The target is a DUF1905 domain-containing protein from bacteria.

Target sequence: VLKMPQVVCSVGEIFPGMHCLWVPDETVNSFGKQKRVIATAAKLQWHCAFNKSKTHGYYIYLNKEKFKELNLKNGSKIKIDFKADTTDLQ

Starting nanobody, numbered sequentially along its chain: QVQLQESGGGLVQAGGSLRLSCAASGRTFNIASMGWFRQAPGTEREFVAAIDWSDDSTYYADSVKGRFTISIDKAKNTVYLQMNSLKPEDTAVYYCAAVEVKGYQVLRTYWGQGTQVTVSS

Predicted complex (target, then binder):
Amino acid sequence: VLKMPQVVCSVGEIFPGMHCLWVPDETVNSFGKQKRVIATAAKLQWHCAFNKSKTHGYYIYLNKEKFKELNLKNGSKIKIDFKADTTDLQ
Amino acid sequence: QVQLQESGGGLVQAGGSLRLSCAASGRTFNIASMGWFRQAPGTEREFVAAIDWSDDSTYYADSVKGRFTISIDKAKNTVYLQMNSLKPEDTAVYYCAAVEVKGYQVLRTYWGQGTQVTVSS
Repeated sequence: VLKMPQVVCSVGEIFPGMHCLWVPDETVNSFGKQKRVIATAAKLQWHCAFNKSKTHGYYIYLNKEKFKELNLKNGSKIKIDFKADTTDLQ
Repeated sequence: QVQLQESGGGLVQAGGSLRLSCAASGRTFNIASMGWFRQAPGTEREFVAAIDWSDDSTYYADSVKGRFTISIDKAKNTVYLQMNSLKPEDTAVYYCAAVEVKGYQVLRTYWGQGTQVTVSS
């Protein structure tokens, strides 16, 4: 069984000091209207959501705790597996 | 549902100082960060300074470091920009911005109407 390819995301900022991962449009589009996802990178798995920037495309927001936990630097790239988050706000 | 109101702009001679204020009103409890941007005629809006609402971390454009100081009064939901040693190239309309975040979602960036700062030589 073939595994979905990991997605290469670039680390950036949506506002100075507010970090994000830029996600390719085709990746987000493959989820249709499902915006809540579970991201997996190396040792870590976390809940997040696809957000849209008018000027830069889609991204996931990283709060300061997650940014530090992932040991990221602005401008670097990281490989992420995304899957739909079907755990609901019921 | 957040409104931003800037004040404190004006005309000042080079080397002078101004203090800008931006008061946030409305449903402000999900604001994650506030900051200042500026735009001179014929240019794109550029970042000036920002402050994180949770831990007061500050961020500055290289062109203003050492001259401008951003601060916040959380009780009044107001951010300030103290601008010292002003130069003619600081002339611009200064805009306040606030970013609203809830959980994993970035809900909206709010912008004020702008306040003119003019630095004469």

All structures and binding outcomes described here are computational predictions, and none comes from an experiment.

Following D55N in CDR2 and V101I in CDR3, the first candidate is predicted to bind much less tightly than the starting design. Binder D55 forms a salt bridge with target K64, whereas the neutral asparagine only grazes that lysine. The isoleucine keeps the valine's contact with target Y61 and also reaches M18. The lost charge pair is a plausible cause, although the two replacements are not tested separately, and neither is retained.

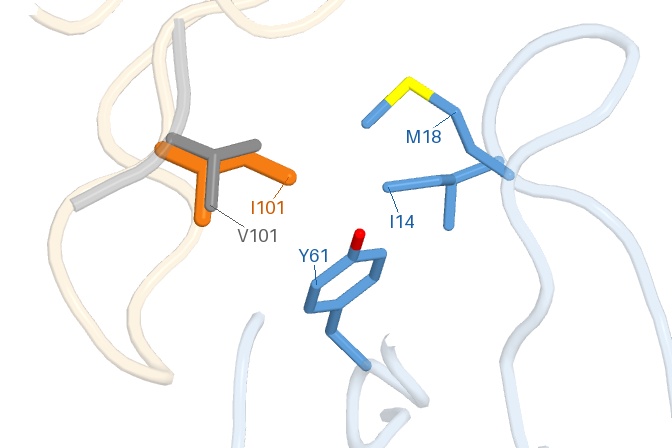
V101I is shown with target I14, M18 and Y61, with the old side chain in gray, the new one in orange and target residues in blue. Here and below, any dashes link polar atoms that lie close in one sampled model; some don't hold up in repeat predictions, and the text doesn't count them.

The predicted effect of F29D in CDR1 and V106I in CDR3 is strongly detrimental. Binder F29 has no consistent contact with the target, but V106 nestles among target I14, N51, Y59 and Y61 and makes a backbone hydrogen bond to N51. The candidate cannot be placed reliably on the target, so its contacts are unknown. Isoleucine may crowd that site, or aspartate may unsettle CDR1, and the starting design stands.

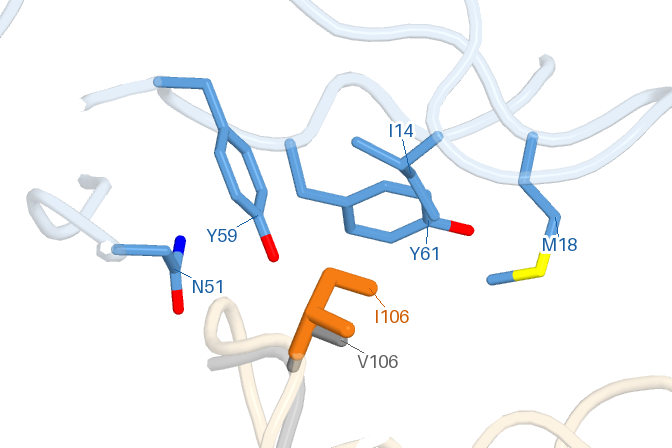
V106I is shown with target I14, M18, N51, Y59 and Y61.

With Q105V in CDR3, the nanobody is expected to bind about as well as the starting design. Glutamine and valine alike only brush target A49 and N51, which suggests that this side chain contributes little in the present arrangement of the loop. The glutamine stays.

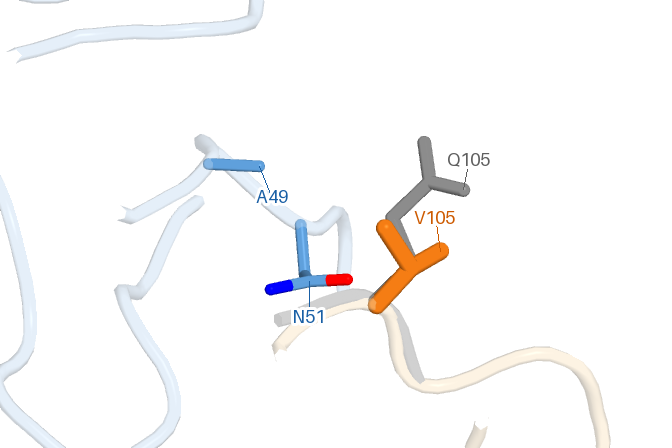
Q105V appears beside target A49 and N51.

The computed consequence of D56G in CDR2 and G103L in CDR3 is stronger binding. Direct contacts do not explain it: position 56 has no stable partner before or after, and L103 has none where G103 lightly touched target Y61. The changes lie elsewhere. Binder Y104 gains packing against target R36 and exchanges its backbone hydrogen bond to N51 for one between its own backbone and that of A49, while binder Q105 settles against target C48. Binder D52 loses its packing on target K64, and binder Y59 its hydrogen bond to that lysine. Adding a glycine to one loop and removing one from another may alter their preferred shapes. Both replacements are carried forward in what is now the best design so far.

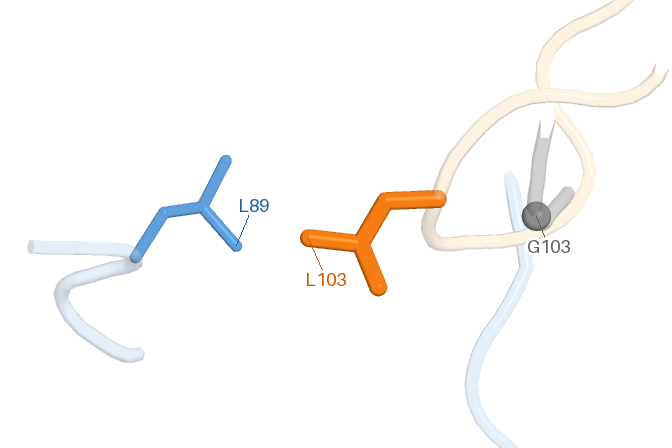
G103L is drawn with target L89.

Modelled with the target, the candidate carrying D52L in CDR2 and L107T in CDR3 appears a much weaker binder than the best design so far. Leucine cannot maintain the salt bridge from binder D52 to target K64, and it only skims G17, M18 and K64. Binder L107 rests on target Y61 and makes a backbone hydrogen bond to N51, whereas the more polar threonine holds no lasting contact. The backbone hydrogen bonds of binder Y104 and Q105 also disappear. A new hydrogen bond from binder S57 to target K64 apparently cannot offset losses in both loops, and the pair is dropped.

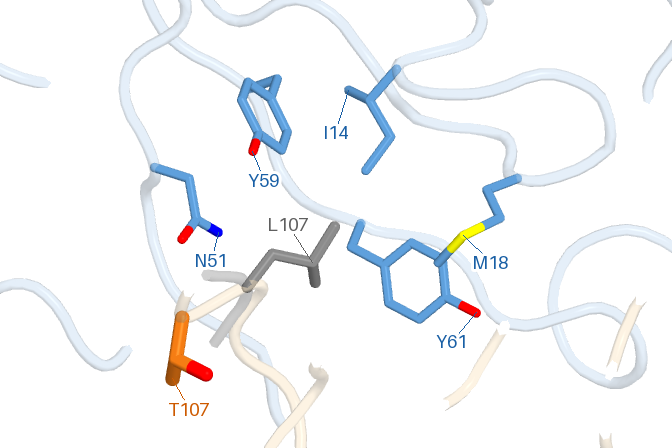
L107T is shown with target I14, M18, N51, Y59 and Y61.

After V99A and V101S, both in CDR3, the nanobody is predicted to bind far less tightly. Binder V99 lies against target F15 and M18, and binder V101 against target Y61. No dependable binding arrangement emerges for the candidate. Both replacements remove nonpolar surface, which probably leaves these hydrophobic target residues poorly covered. The valines remain.

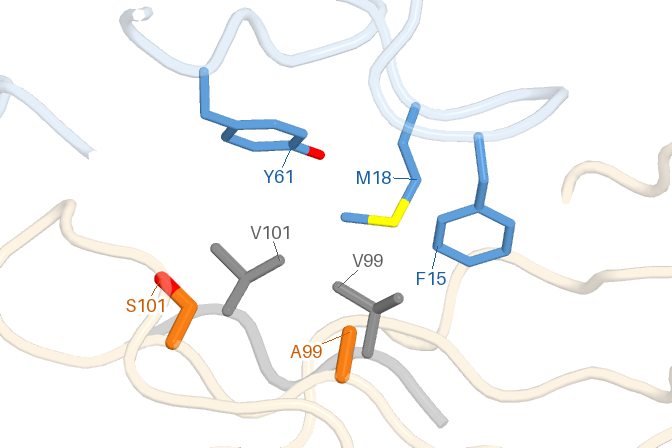
V99A and V101S appear with target F15, M18 and Y61.

The modelled effect of Y104D and L107V, both in CDR3, is favorable. Binder Y104 contacts target R36, L89 and the backbone of A49, whereas the aspartate lies against target N63 and hydrogen bonds to it, a natural pairing of carboxylate and amide. V107 keeps the leucine's backbone hydrogen bond and packs more broadly, against target I14, N51, Y59 and Y61. Binder V106 occupies this same site in the starting design, so the loop appears to have shifted by one residue. Binder Q105 also gains contact with target H47. Either replacement could account for the gain, and both enter the best design so far.

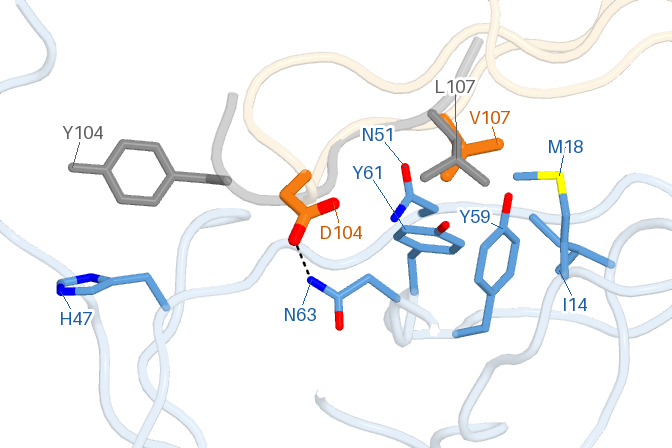
L107V and Y104D are shown with target I14, M18, H47, N51, Y59, Y61 and N63.

With G35H in CDR1, the nanobody is expected to bind more loosely. The histidine packs against target F15, which the glycine scarcely reaches, but binder S33, A50 and A97 all lose their contact with that ring. Glycine, lacking a side chain, probably leaves the space in which F15 sits, so that filling it displaces the ring from its other partners. G35 is kept.

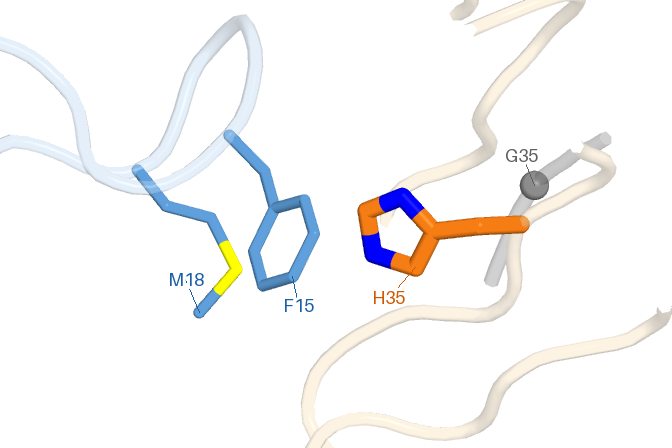
G35H is drawn beside target F15 and M18.

The predicted consequence of D52W in CDR2 and Q105I in CDR3 is greatly weakened binding. Tryptophan spreads over target G17, M18 and K64 but forfeits the salt bridge. Isoleucine at 105 preserves the backbone hydrogen bond to target N51 and moves its packing from H47 and C48 to C48 and A49. Taken with the D52L candidate, this suggests that nonpolar bulk is a poor substitute for charge at position 52, though a second replacement complicates both comparisons. Neither change is adopted.

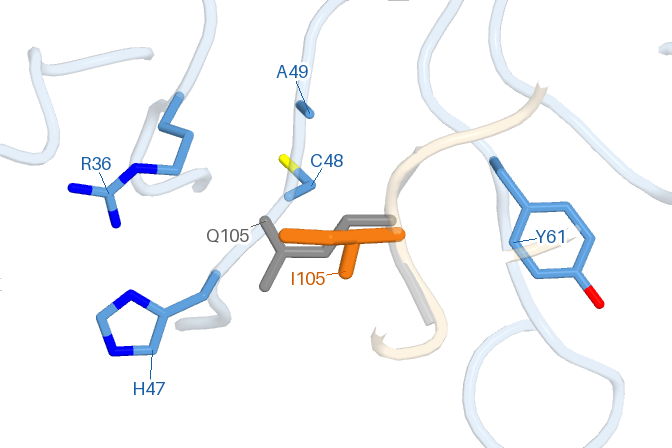
Q105I is shown with target R36, H47, C48, A49 and Y61.

The candidate with V99I in CDR3, modelled in the complex, seems about equal to the best design so far. Isoleucine contacts target F15 and M18 just as valine does. The site appears to accommodate one more carbon without benefiting from it, and valine is retained.

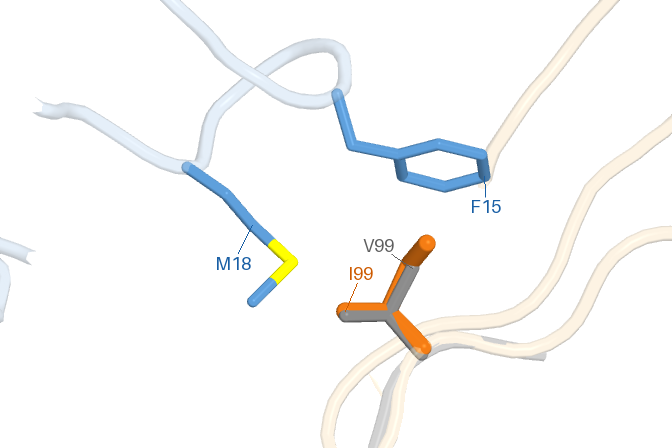
V99I appears with target F15 and M18.

Following S33T in CDR1 and V107L in CDR3, binding is predicted to be much weaker. Threonine keeps the serine's contacts with target F15 and M18, although binder A97 loses F15. The restored leucine disengages from the site formed by target I14, N51, Y59 and Y61, and binder positions 105 and 107 both lose their backbone hydrogen bonds to N51. Binder D104 gains a salt bridge with target K66, evidently without compensating. The vacated site is the likelier cause, but S33T may contribute, and both are discarded.

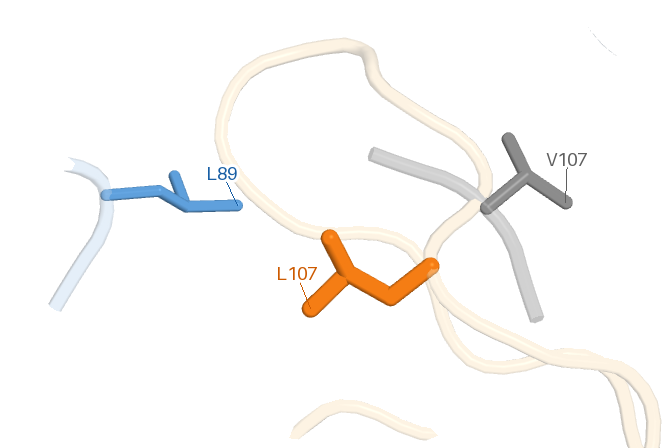
V107L is shown with target L89, with the old binder laid onto the new pose.

The computed effect of D104L and Q105N in CDR3 is detrimental. Leucine gives up the hydrogen bond to target N63 and sits much as the original tyrosine does, here against R36, H47 and L89, with a hydrogen bond between its backbone and that of A49. The shorter asparagine retains the backbone hydrogen bond to target N51 but leaves H47 and C48 for Y61. The new packing seems worth less than the interactions it replaces, so D104 and Q105 remain.

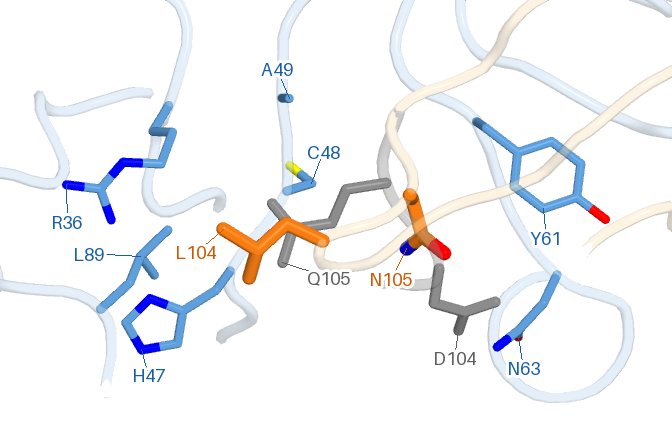
Q105N and D104L are drawn with target R36, H47, C48, A49, Y61, N63 and L89.

With D104E alone, the nanobody is expected to bind much like the best design so far. Glutamate preserves the hydrogen bond to target N63, though not the packing against it. The carboxylate therefore appears to matter more than the exact length of the side chain, and the aspartate stays.

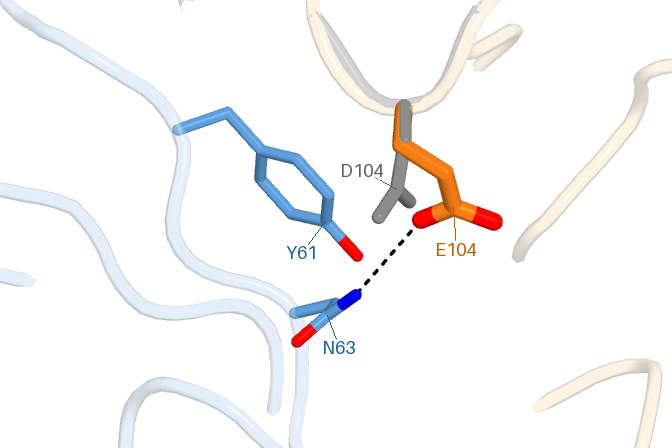
D104E appears beside target Y61 and N63.

The predicted consequence of V106F in CDR3 is strengthened binding. With binder V107 in its former site, V106 makes only glancing contact with target A49 and N51. Phenylalanine reaches further and packs against target R36, A49 and L89, a surface that binder Y104 contacts in an earlier design. An aromatic ring suits the nonpolar alanine and leucine and can lie along the arginine side chain. The gain belongs to this single replacement, and probably arises from covering that surface while binder D104 still holds target N63. F106 joins the best design so far.

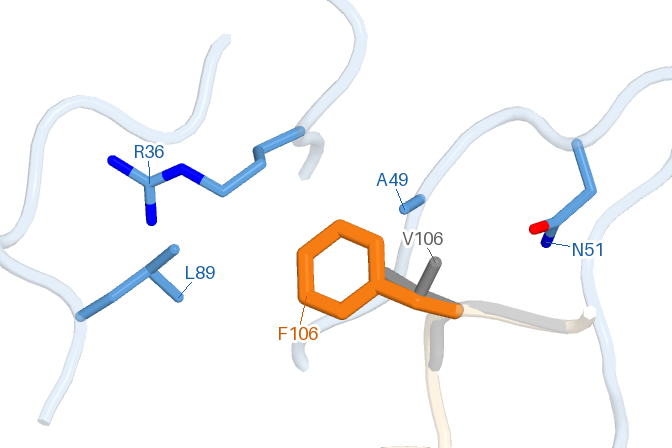
V106F is shown with target R36, A49, N51 and L89.

Modelled with the target, the candidate combining S33L in CDR1 and V99F in CDR3 is seemingly a far weaker binder. F99 still meets target F15 and M18, while L33 contacts F15 and G17 instead of F15 and M18. The nanobody shifts on the target, so that binder A50 loses target F15 and P16, and binder A97 loses F15. New contacts form, including binder F47 with target F15 and binder L103 with target L89. As with G35H, added bulk around F15 probably spoils an already close fit, and the pair is not kept.

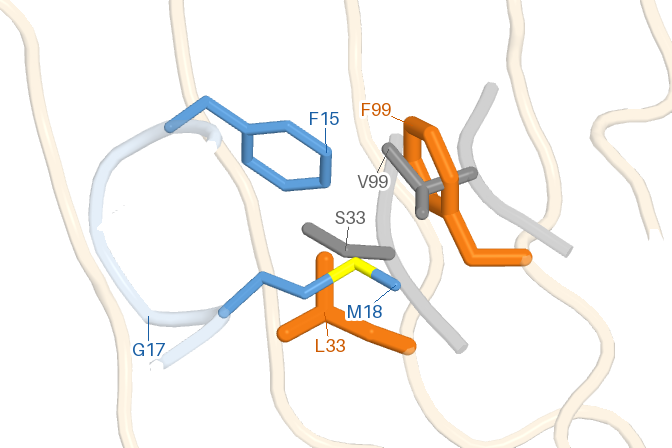
S33L and V99F are drawn with target F15, G17 and M18.

After V99R and V107L in CDR3, the nanobody is predicted to bind much less tightly. Arginine lies along target I14, F15 and M18 and hydrogen bonds to target Y59, but placing a charge in such nonpolar surroundings is likely to be costly. Leucine here keeps the backbone hydrogen bond to target N51 and the packing on Y59 and Y61, yet no longer packs against I14 or N51. Binder A50 also loses target P16. The loss cannot be assigned to either replacement alone, and both are set aside.

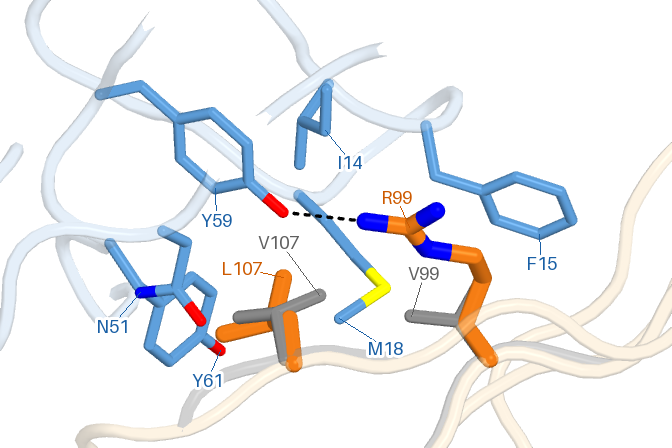
V107L and V99R appear with target I14, F15, M18, N51, Y59 and Y61.

The modelled effect of S57A in CDR2 and V107D in CDR3 is severely detrimental. Binder S57 only grazes target K64, whereas binder V107 is seated among target I14, N51, Y59 and Y61. The candidate's position on the target is too uncertain for contacts to be read. A carboxylate in that largely hydrophobic site is a more plausible cause than the loss of a peripheral hydroxyl, and neither replacement is retained.

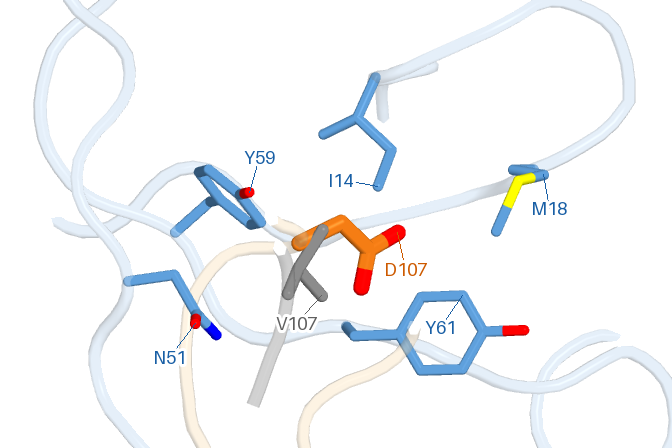
V107D is shown with target I14, M18, N51, Y59 and Y61, with the variant laid onto the earlier design's pose.

The best design overall is the V106F candidate, which also carries D56G, G103L, Y104D and L107V. It is predicted to bind far better than the starting nanobody, and its interface is modelled with confidence.

Final sequence: QVQLQESGGGLVQAGGSLRLSCAASGRTFNIASMGWFRQAPGTEREFVAAIDWSDGSTYYADSVKGRFTISIDKAKNTVYLQMNSLKPEDTAVYYCAAVEVKLDQFVRTYWGQGTQVTVSS

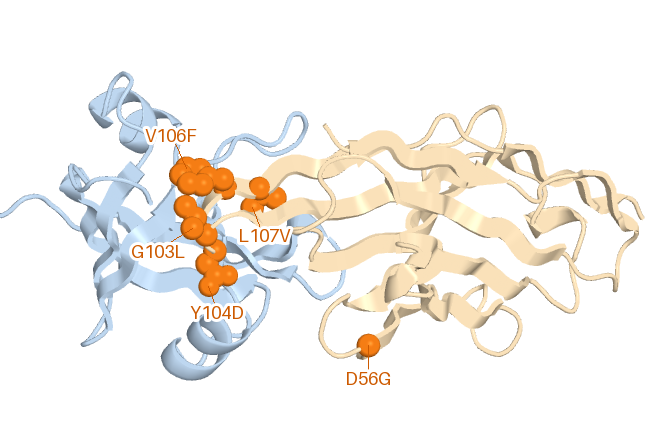
The whole final complex is shown with the target in pale blue, the binder in pale orange and the side chains that differ from the start as orange spheres.

Taken together, the predictions favor a binder that surrounds target F15, P16 and M18 without crowding them. Compact side chains at binder S33, A50, A97 and V99 line this region, supported by the aromatic F37, F47 and Y59, while G35 leaves room. Isoleucine is tolerated at 99, but candidates that add large groups here, introduce a charge, or trim V99 together with V101 all fare worse. Opposite target K64, the predictions favor keeping the aspartates at binder 52 and 55, although neither is tested alone.

Along the binder's CDR3, the favored pattern is valine at 101 against target Y61, an acidic residue at 104 for target N63, phenylalanine at 106 over target R36, A49 and L89, and valine at 107 among target I14, N51, Y59 and Y61. The backbone hydrogen bonds from binder 105 and 107 to target N51 appear worth preserving, and longer, polar or charged residues at 107 seem best avoided, though that evidence comes from paired replacements. Binder G56 and L103 are favored as a pair, perhaps through loop shape. Added bulk is most clearly predicted to help where it reaches uncovered target surface and leaves the existing salt bridges, hydrogen bonds and packing in place.